The target was adenosylmethionine--8-amino-7-oxononanoate transaminase from Planctomycetia, in a sequence that may represent a single domain. Its site spanned several strands, their neighbouring loops and a helix, mixing nonpolar side chains with acidic residues and exposed backbone.

Target sequence: MAAKLVGSITAISESGDLISDISHDQLADAPRDEKTTITCDEHRTLGIYPADHQQPEMTYVAVMGGSGFLELCIVGESAAAFLGIRPGAKVEISW

Starting minibinder, 93 residues: SSVVERAQEWAEIMRNAYENGGEGAEEIFASERVRREVYEFLDEMAKLSPRLARKLRDFFSRAFDDPRGHARNPNAIGAVVFALRKFLKEVLQ

Here is the predicted structure of the unmutated complex.
């Protein structure tokens, strides 16, 4: 494991996406593919996706959103409600 | 077995696949018997929770159509486990 970043969930969007304090700049060297693991509470997802991704409904994805920060989403659902994650939760990214 | 028991069984099956990064899912989704059993389960689930059943049908149909690809996607498998657990919470409460 060559690199690790730690941050937290700071906000929940109107659609229920989890917004972190991990900025685009902090992730500049992180691979966007499955080599990068994002962990929040007990929930894990692989890879970092652009906002216009075409992932299927019910897919848990980490997204470089328009906020300028990493977001955790479930396509077609509120990630916060579905996963039971609240602001203050620790986020760990490794590659 | 009841829809609750089947939901519990499938949550455990999918949780094991999720923890193993999708390994083992290919054999499960290559089986026509499993396909029929899942769709029968989803039909019963839809009587209680039509929205969640539709979302799970979307996953399972893709998994049966592509056992080597979509059935092994840990990001989709994890969300399915969460959907089954949400269903169980709704019907057991």
């Amino acid at each position: 494991m060559a690199a690790k970043l730690v941050g937290s969930i700071t906000a929940i969007s109107e659609s229920g996406d989890l917004i972190s304090d991990i900025s685009h700049d902090q992730l500049a060297d992180a691979p966007r593919d499955e080599k990068t693991t994002i962990t929040c509470d007990e929930h894990r997802t692989l890879g970092i996706y652009p906002a216009d991704h075409q992932q299927p409904e019910m897919t848990y994805v980490a997204v470089m959103g328009g906020s300028g920060f990493l977001e955790l989403c479930i396509v077609g659902e509120s990630a916060a409600a579905f996963l039971g994650i609240r602001p203050g939760a620790k986020v760990e990214i490794s590659w | 077995s009841s829809v609750v028991e089947r939901a519990q069984e499938w949550a455990e099956i999918m949780r094991n696949a999720y923890e193993n990064g999708g390994e083992g899912a290919e054999e499960i989704f290559a089986s026509e018997r499993v396909r029929r059993e899942v769709y029968e389960f989803l039909d019963e689930m839809a009587k209680l929770s039509p929205r969640l059943a539709r979302k799970l049908r979307d996953f399972f149909s893709r998994a049966f159509d592509d056992p080597r690809g979509h059935a092994r996607n840990p990001n989709a498998i994890g969300a399915v486990v969460f959907a089954l657990r949400k269903f169980l919470k709704e019907v057991l409460q």

All structures and outcomes here were computed, and no measured affinity stands behind them.

In the starting model, binder helix 4 lay along target Pro56, Glu57, Met58 and Glu77, while helix 6 reached from target Thr45 and Leu46 to Phe82 and Leu83. Both chains had a phenylalanine numbered 82. Each design was made from, and compared with, the best one so far, called the template.

## Design 1: Asn75Met + Arg85Met

The predicted verdict on Asn75Met + Arg85Met was a loss. In helix 6, binder Asn75 had hydrogen-bonded to target Thr45 and the backbones of Leu46 and Tyr60, whereas binder Arg85 only grazed target Glu42. The variant could not be placed reliably. Losing the asparagine amide was a plausible cause, though the two mutations were not separated.

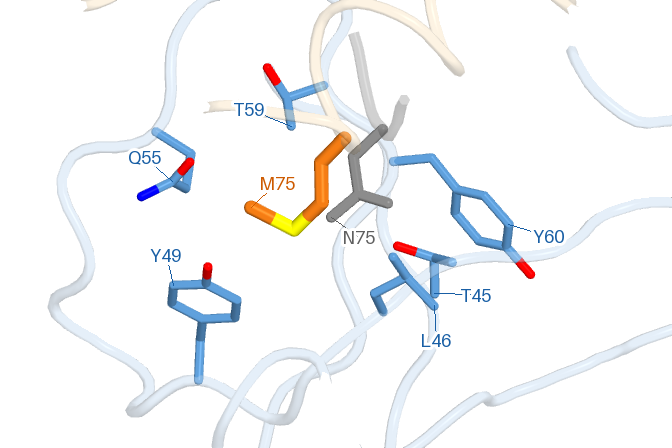
Asn75Met, with the old side chain gray and the new one orange, near target Thr45, Leu46 and Tyr60 in blue. Each close-up shows one of several predicted models, with close polar atoms joined by dashes; the text follows the consensus of the predictions, so the two can differ.

## Design 2: Asn75Val

With Asn75Val installed, the design was predicted to be an inferior binder, and no dependable pose emerged. Valine branches close to the backbone and has no polar side-chain group, so it probably fitted poorly where asparagine had bonded to target Thr45 and Leu46.

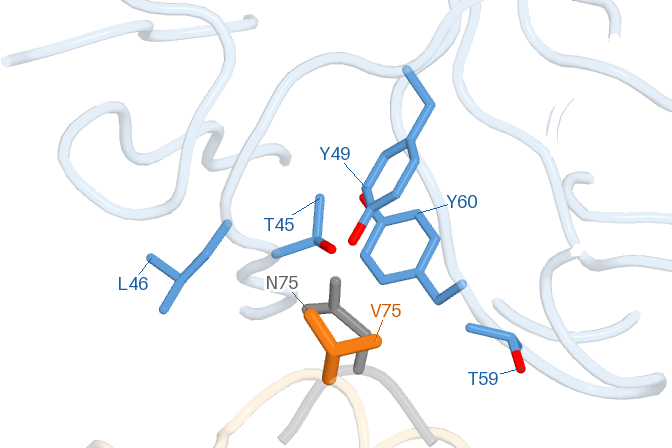
Asn75Val beside target Thr45, Leu46 and Tyr60.

## Design 3: Lys55Val + Asn75Ala

Under Lys55Val + Asn75Ala, computed affinity was roughly retained, and the template stayed. In helix 4, binder Val55 kept the lysine's contact with target Met58 but lost its salt bridges to Glu57 and Glu77. Binder Ala75 gave up the asparagine's hydrogen bonds, and in a shifted pose binder Arg51 paired with target Glu57. A benefit from one mutation may have offset a cost from the other.

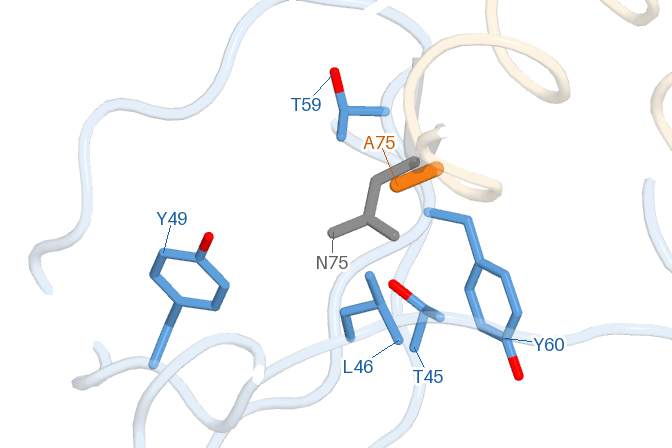
Asn75Ala beside target Thr45, Thr59 and Tyr60.

## Design 4: Tyr18Trp + Ala83Ile

The Tyr18Trp + Ala83Ile variant was predicted to lose affinity. Binder Tyr18, in helix 1, had hydrogen-bonded with target Arg44, and binder Ala83, in helix 6, had rested against target Phe82. Either larger side chain might have crowded the interface, but there was no trustworthy pose to show which.

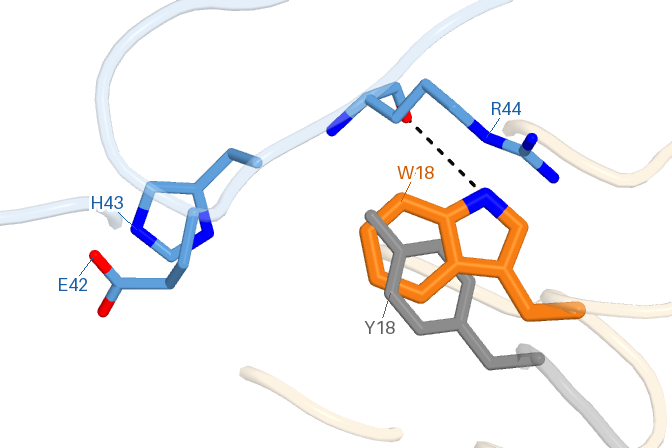
Tyr18Trp near target Glu42, His43 and Arg44.

## Design 5: Phe82Tyr + Ala83Gln

The verdict on Phe82Tyr + Ala83Gln was reduced predicted binding. Binder Phe82 had lain against target His43 and Leu83, and binder Ala83 against target Phe82. The variant's placement was uncertain. Both mutations brought polar groups to a largely nonpolar patch, where shedding their water may have been costly.

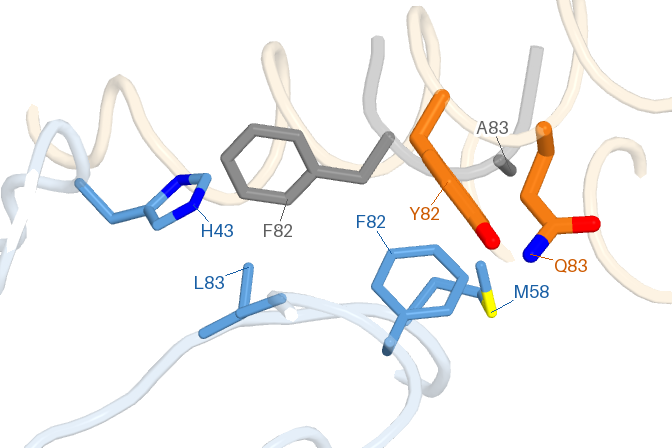
Phe82Tyr + Ala83Gln among target His43, Met58, Phe82 and Leu83.

## Design 6: Lys55Ile

Lys55Ile was assessed as a large predicted gain and was carried forward. Isoleucine still packed against target Glu57 and Met58, although the lysine's salt bridges and its hydrogen bond to the target Gly76 backbone were gone. The pose shifted: binder Arg51 paired with target Glu57, binder Ala79 met target Thr59, and binder Phe82 reached target Ile74, while binder Leu52 and His70 lost their packing. A compact nonpolar side chain apparently let helix 6 seat better, outweighing the lost charge pairs.

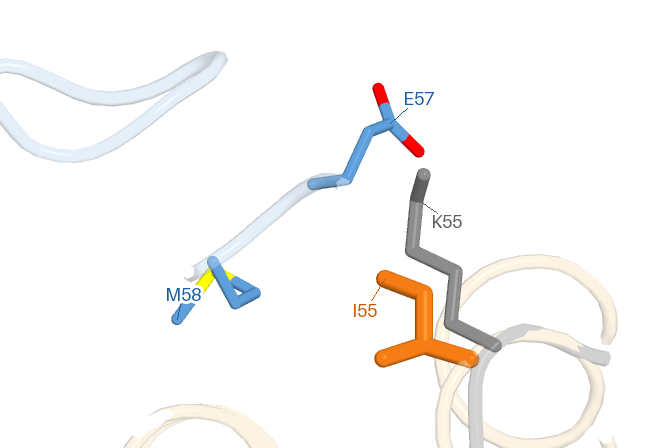
Lys55Ile near target Glu57 and Met58, with the old binder laid onto the new pose.

## Design 7: Lys89Arg

With Lys89Arg installed, the design was modelled as an equivalent binder and did not replace the template. Binder Lys89, in helix 6, had made no steady contact. Arginine lay against target Phe82 and hydrogen-bonded to its backbone, and binder Ala83 gained packing with target Met58. These added contacts brought no clear advantage.

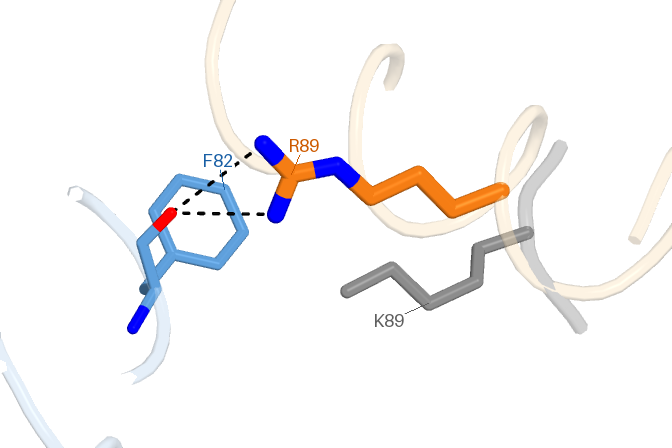
Lys89Arg beside target Phe82.

## Design 8: Lys86Leu

Under Lys86Leu, computed affinity fell far below the template's. Binder Lys86, in helix 6, had packed against target Glu77 and formed a salt bridge with it, whereas leucine touched target Phe82 instead. Nonpolar contact seemingly could not replace this charge pair, in contrast to those at binder position 55.

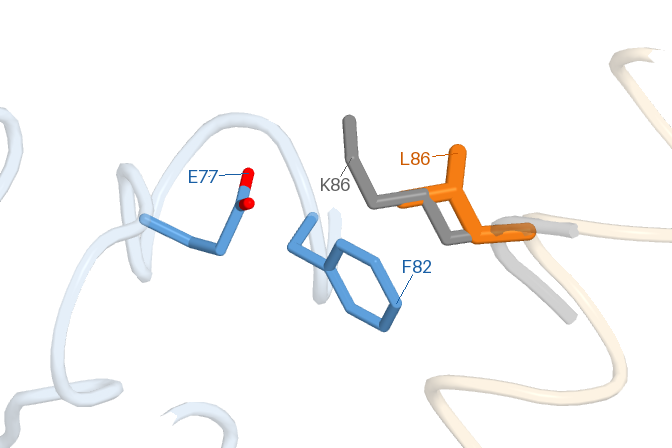
Lys86Leu near target Glu77 and Phe82.

## Design 9: Ala83Val

The Ala83Val variant was predicted to lose much of its affinity. Alanine had only brushed target Met58, and valine packed against it, so the contacts alone did not explain the loss. Limited room was one possibility, consistent with the paired designs that put isoleucine or glutamine here.

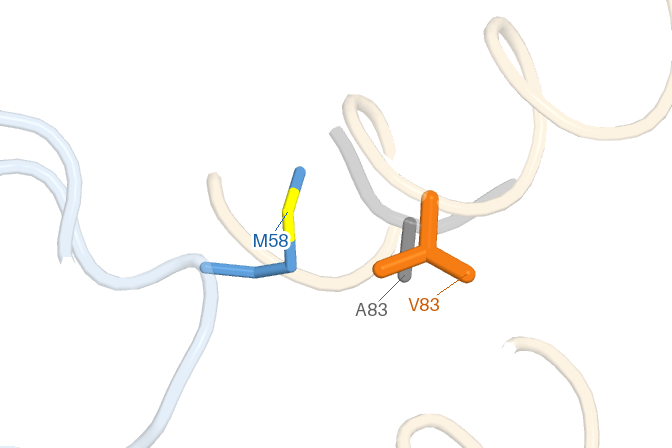
Ala83Val beside target Met58.

## Design 10: Phe82Ile

The verdict on Phe82Ile was sharply reduced predicted binding. The binder's ring had contacted target Tyr60, Ile74, Phe82 and Leu83, but isoleucine reached only Phe82 and Leu83. Binder Ala79 also parted from target Thr59, though binder Tyr18 gained packing with target Arg44. This hydrophobic cluster appeared to need the reach and flat shape of the ring.

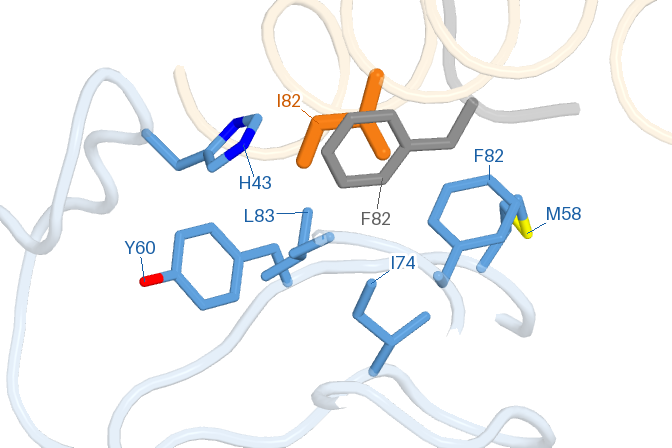
Phe82Ile among target Tyr60, Ile74, Phe82 and Leu83.

## Design 11: Ala79His

Ala79His was assessed as a predicted loss. Alanine, in helix 6, had sat against target Met58 and Thr59. Histidine contacted target Pro56 and Met58 and hydrogen-bonded to the Glu57 backbone. Meanwhile binder Arg51, Ile55 and Phe82 lost contacts with target Glu77, Glu57 and Ile74, respectively, suggesting that the bulkier residue was accommodated at the expense of the wider interface.

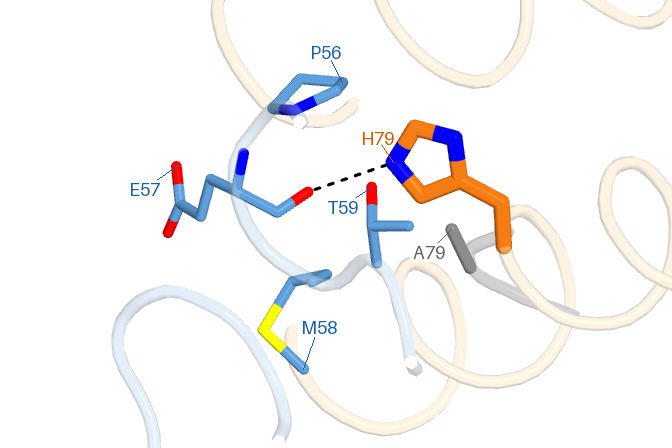
Ala79His near target Pro56, Glu57, Met58 and Thr59.

## Design 12: Ala79Gly + Lys89Arg

With Ala79Gly + Lys89Arg installed, the design was predicted to be a superior binder and became the template. Glycine only skimmed target Met58 and Thr59, while arginine again engaged target Phe82 and its backbone. Binder Asn73 gained a hydrogen bond to target Gln55, and binder Ala83 packed against target Met58. Since Lys89Arg alone had been neutral, glycine seemed to contribute, by itself or together with arginine, perhaps by letting the helix settle differently.

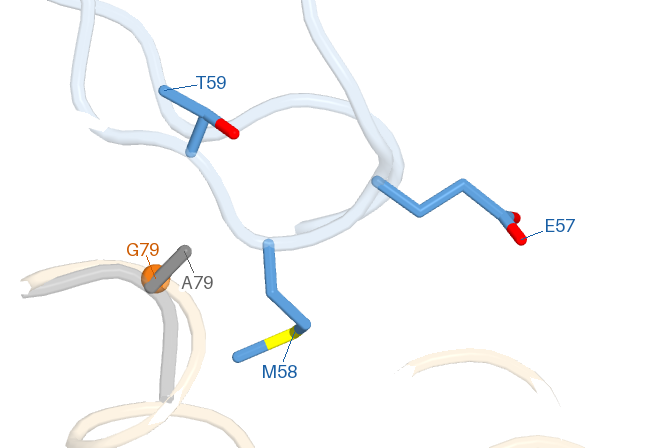
Ala79Gly near target Glu57, Met58 and Thr59.

## Design 13: Phe82Glu + Arg89Ile

Under Phe82Glu + Arg89Ile, expected affinity was greatly diminished, and no reliable complex was obtained. Glutamate put a charge in place of the ring that had filled the target's hydrophobic cluster, and isoleucine could not reproduce arginine's hydrogen bond to the target Phe82 backbone. Earlier single mutations made loss of the ring the likelier cause, without settling the matter.

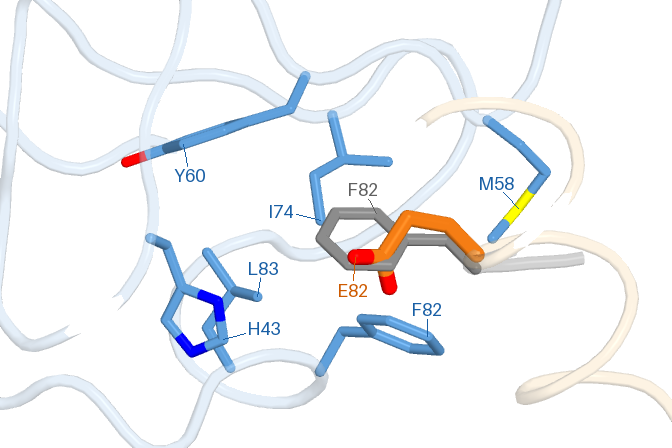
Phe82Glu among target Tyr60, Ile74, Phe82 and Leu83, with the variant laid onto the template's pose.

## Design 14: Arg85Val

The Arg85Val variant was predicted to gain affinity and became the template. Arginine had made only glancing contact with target His43 and Phe82. Valine packed against target Phe82, with no contact changes elsewhere. A short nonpolar side chain probably suited this aromatic surface better than a long, flexible, charged one.

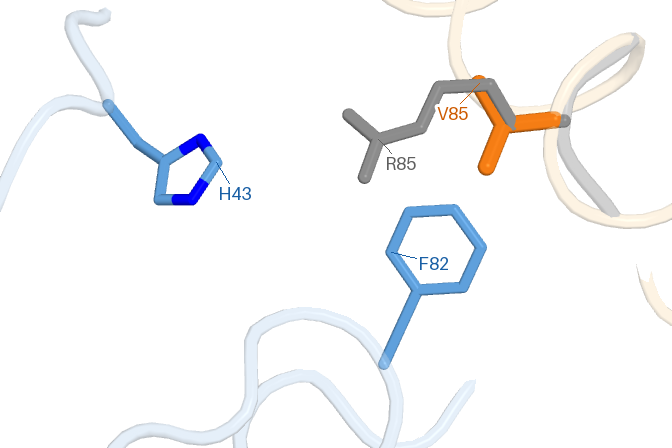
Arg85Val near target His43 and Phe82.

## Design 15: Phe59Leu + Gly79Ala

The verdict on Phe59Leu + Gly79Ala was improved predicted binding, and both mutations were kept. In helix 4, binder Phe59 had lacked a steady target contact, whereas leucine packed against target Pro56, as did binder Arg62. The restored binder Ala79 met target Thr59, while binder Ile55 and Lys86 lost packing with target Met58. Better coverage of the proline and alanine's preference for helices could each have helped, but neither mutation was isolated.

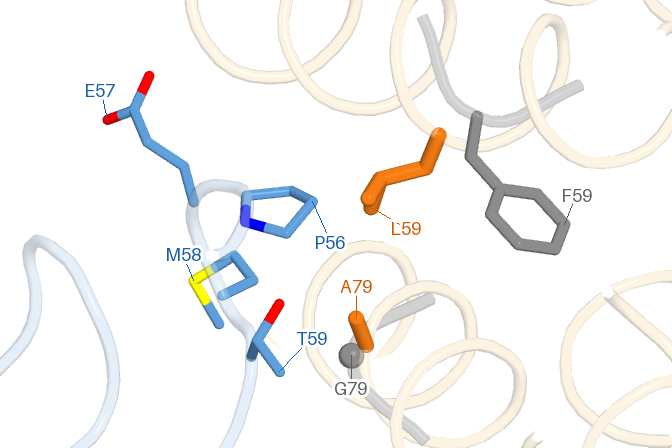
Phe59Leu + Gly79Ala near target Pro56, Glu57, Met58 and Thr59.

## Design 16: Asp58Pro + Asn75Lys

Asp58Pro + Asn75Lys was assessed as a large predicted loss. Binder Lys75 exchanged the hydrogen bonds to target Thr45 and Leu46 for a salt bridge to target Glu34, a hydrogen bond to Gln55 and packing against Tyr49 and Thr59. Binder Pro58 lost the aspartate's slight touch on target Pro56, and binder Arg54 and Arg62 lost contacts with target Glu57 and Pro56, respectively. Proline may have distorted helix 4, and lysine's new partners may have been poor substitutes.

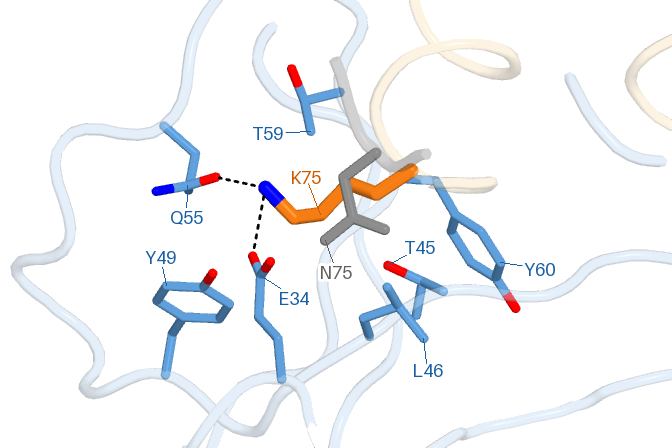
Asn75Lys among target Glu34, Thr45, Leu46, Tyr49, Gln55 and Thr59.

## Design 17: Ile55Tyr + Asn75His

With Ile55Tyr + Asn75His installed, the design was predicted to be a far inferior binder and had no well-defined pose. Bulkier rings replaced both the isoleucine against target Glu57 and the asparagine bonded to target Thr45 and Leu46. Poor fit at either position could have been responsible.

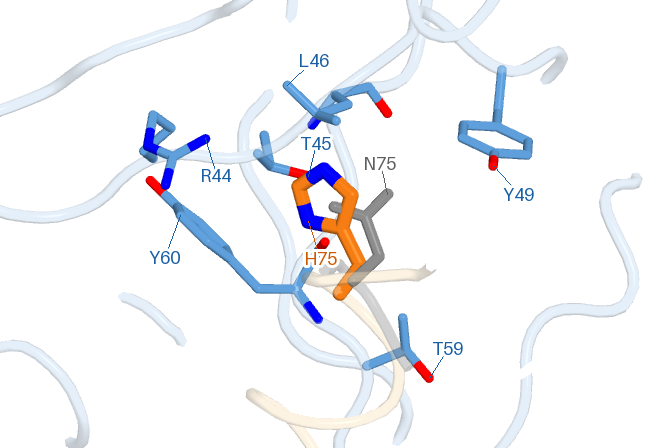
Asn75His near target Thr45, Leu46 and Tyr60, with the variant laid onto the template's pose.

## The resulting binder

Design 15 was the best overall, with a confidently modelled interface and far better predicted binding than the start. It differed from the start by Lys55Ile + Phe59Leu + Arg85Val + Lys89Arg.

Final sequence: SSVVERAQEWAEIMRNAYENGGEGAEEIFASERVRREVYEFLDEMAKLSPRLARILRDLFSRAFDDPRGHARNPNAIGAVVFALVKFLREVLQ

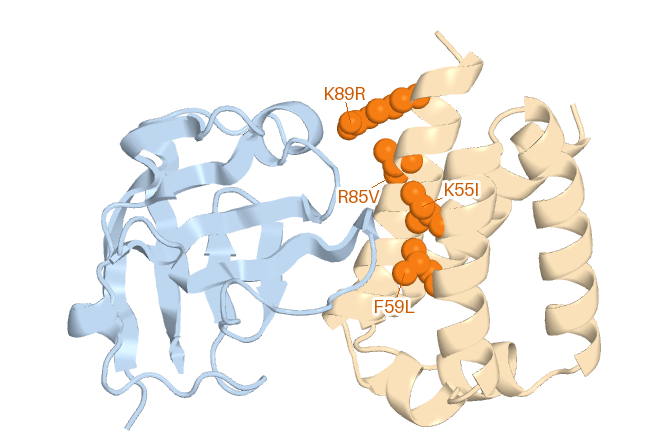
The final complex, with the target pale blue, the binder pale orange and the side chains that differ from the start as orange spheres.

## What the target wanted

The predictions favored a nonpolar centre on binder helix 6, with phenylalanine at position 82 spanning target Tyr60, Ile74, Phe82 and Leu83. Around it they favored small residues, alanine or glycine at binder position 79 and alanine at 83, along with valine at 85 against target Phe82. On helix 4, they preferred isoleucine at 55 against target Glu57 and, less certainly, leucine at 59 against target Pro56.

Polar anchors flanked this centre: binder Asn75 bonded to target Thr45 and the Leu46 backbone, and binder Lys86 paired with target Glu77. Binder Tyr18 and Arg89 added hydrogen bonds to the target backbone, though the arginine alone gave no clear predicted benefit.

The predictions disfavored replacing the ring at binder position 82, enlarging 79 or 83 beyond alanine, and removing the charge at 86. Replacing binder Asn75 was tolerated only with alanine, alongside Lys55Val. Proline within helix 4 and polar groups facing the hydrophobic cluster also looked unfavorable, although these were tried only in combinations.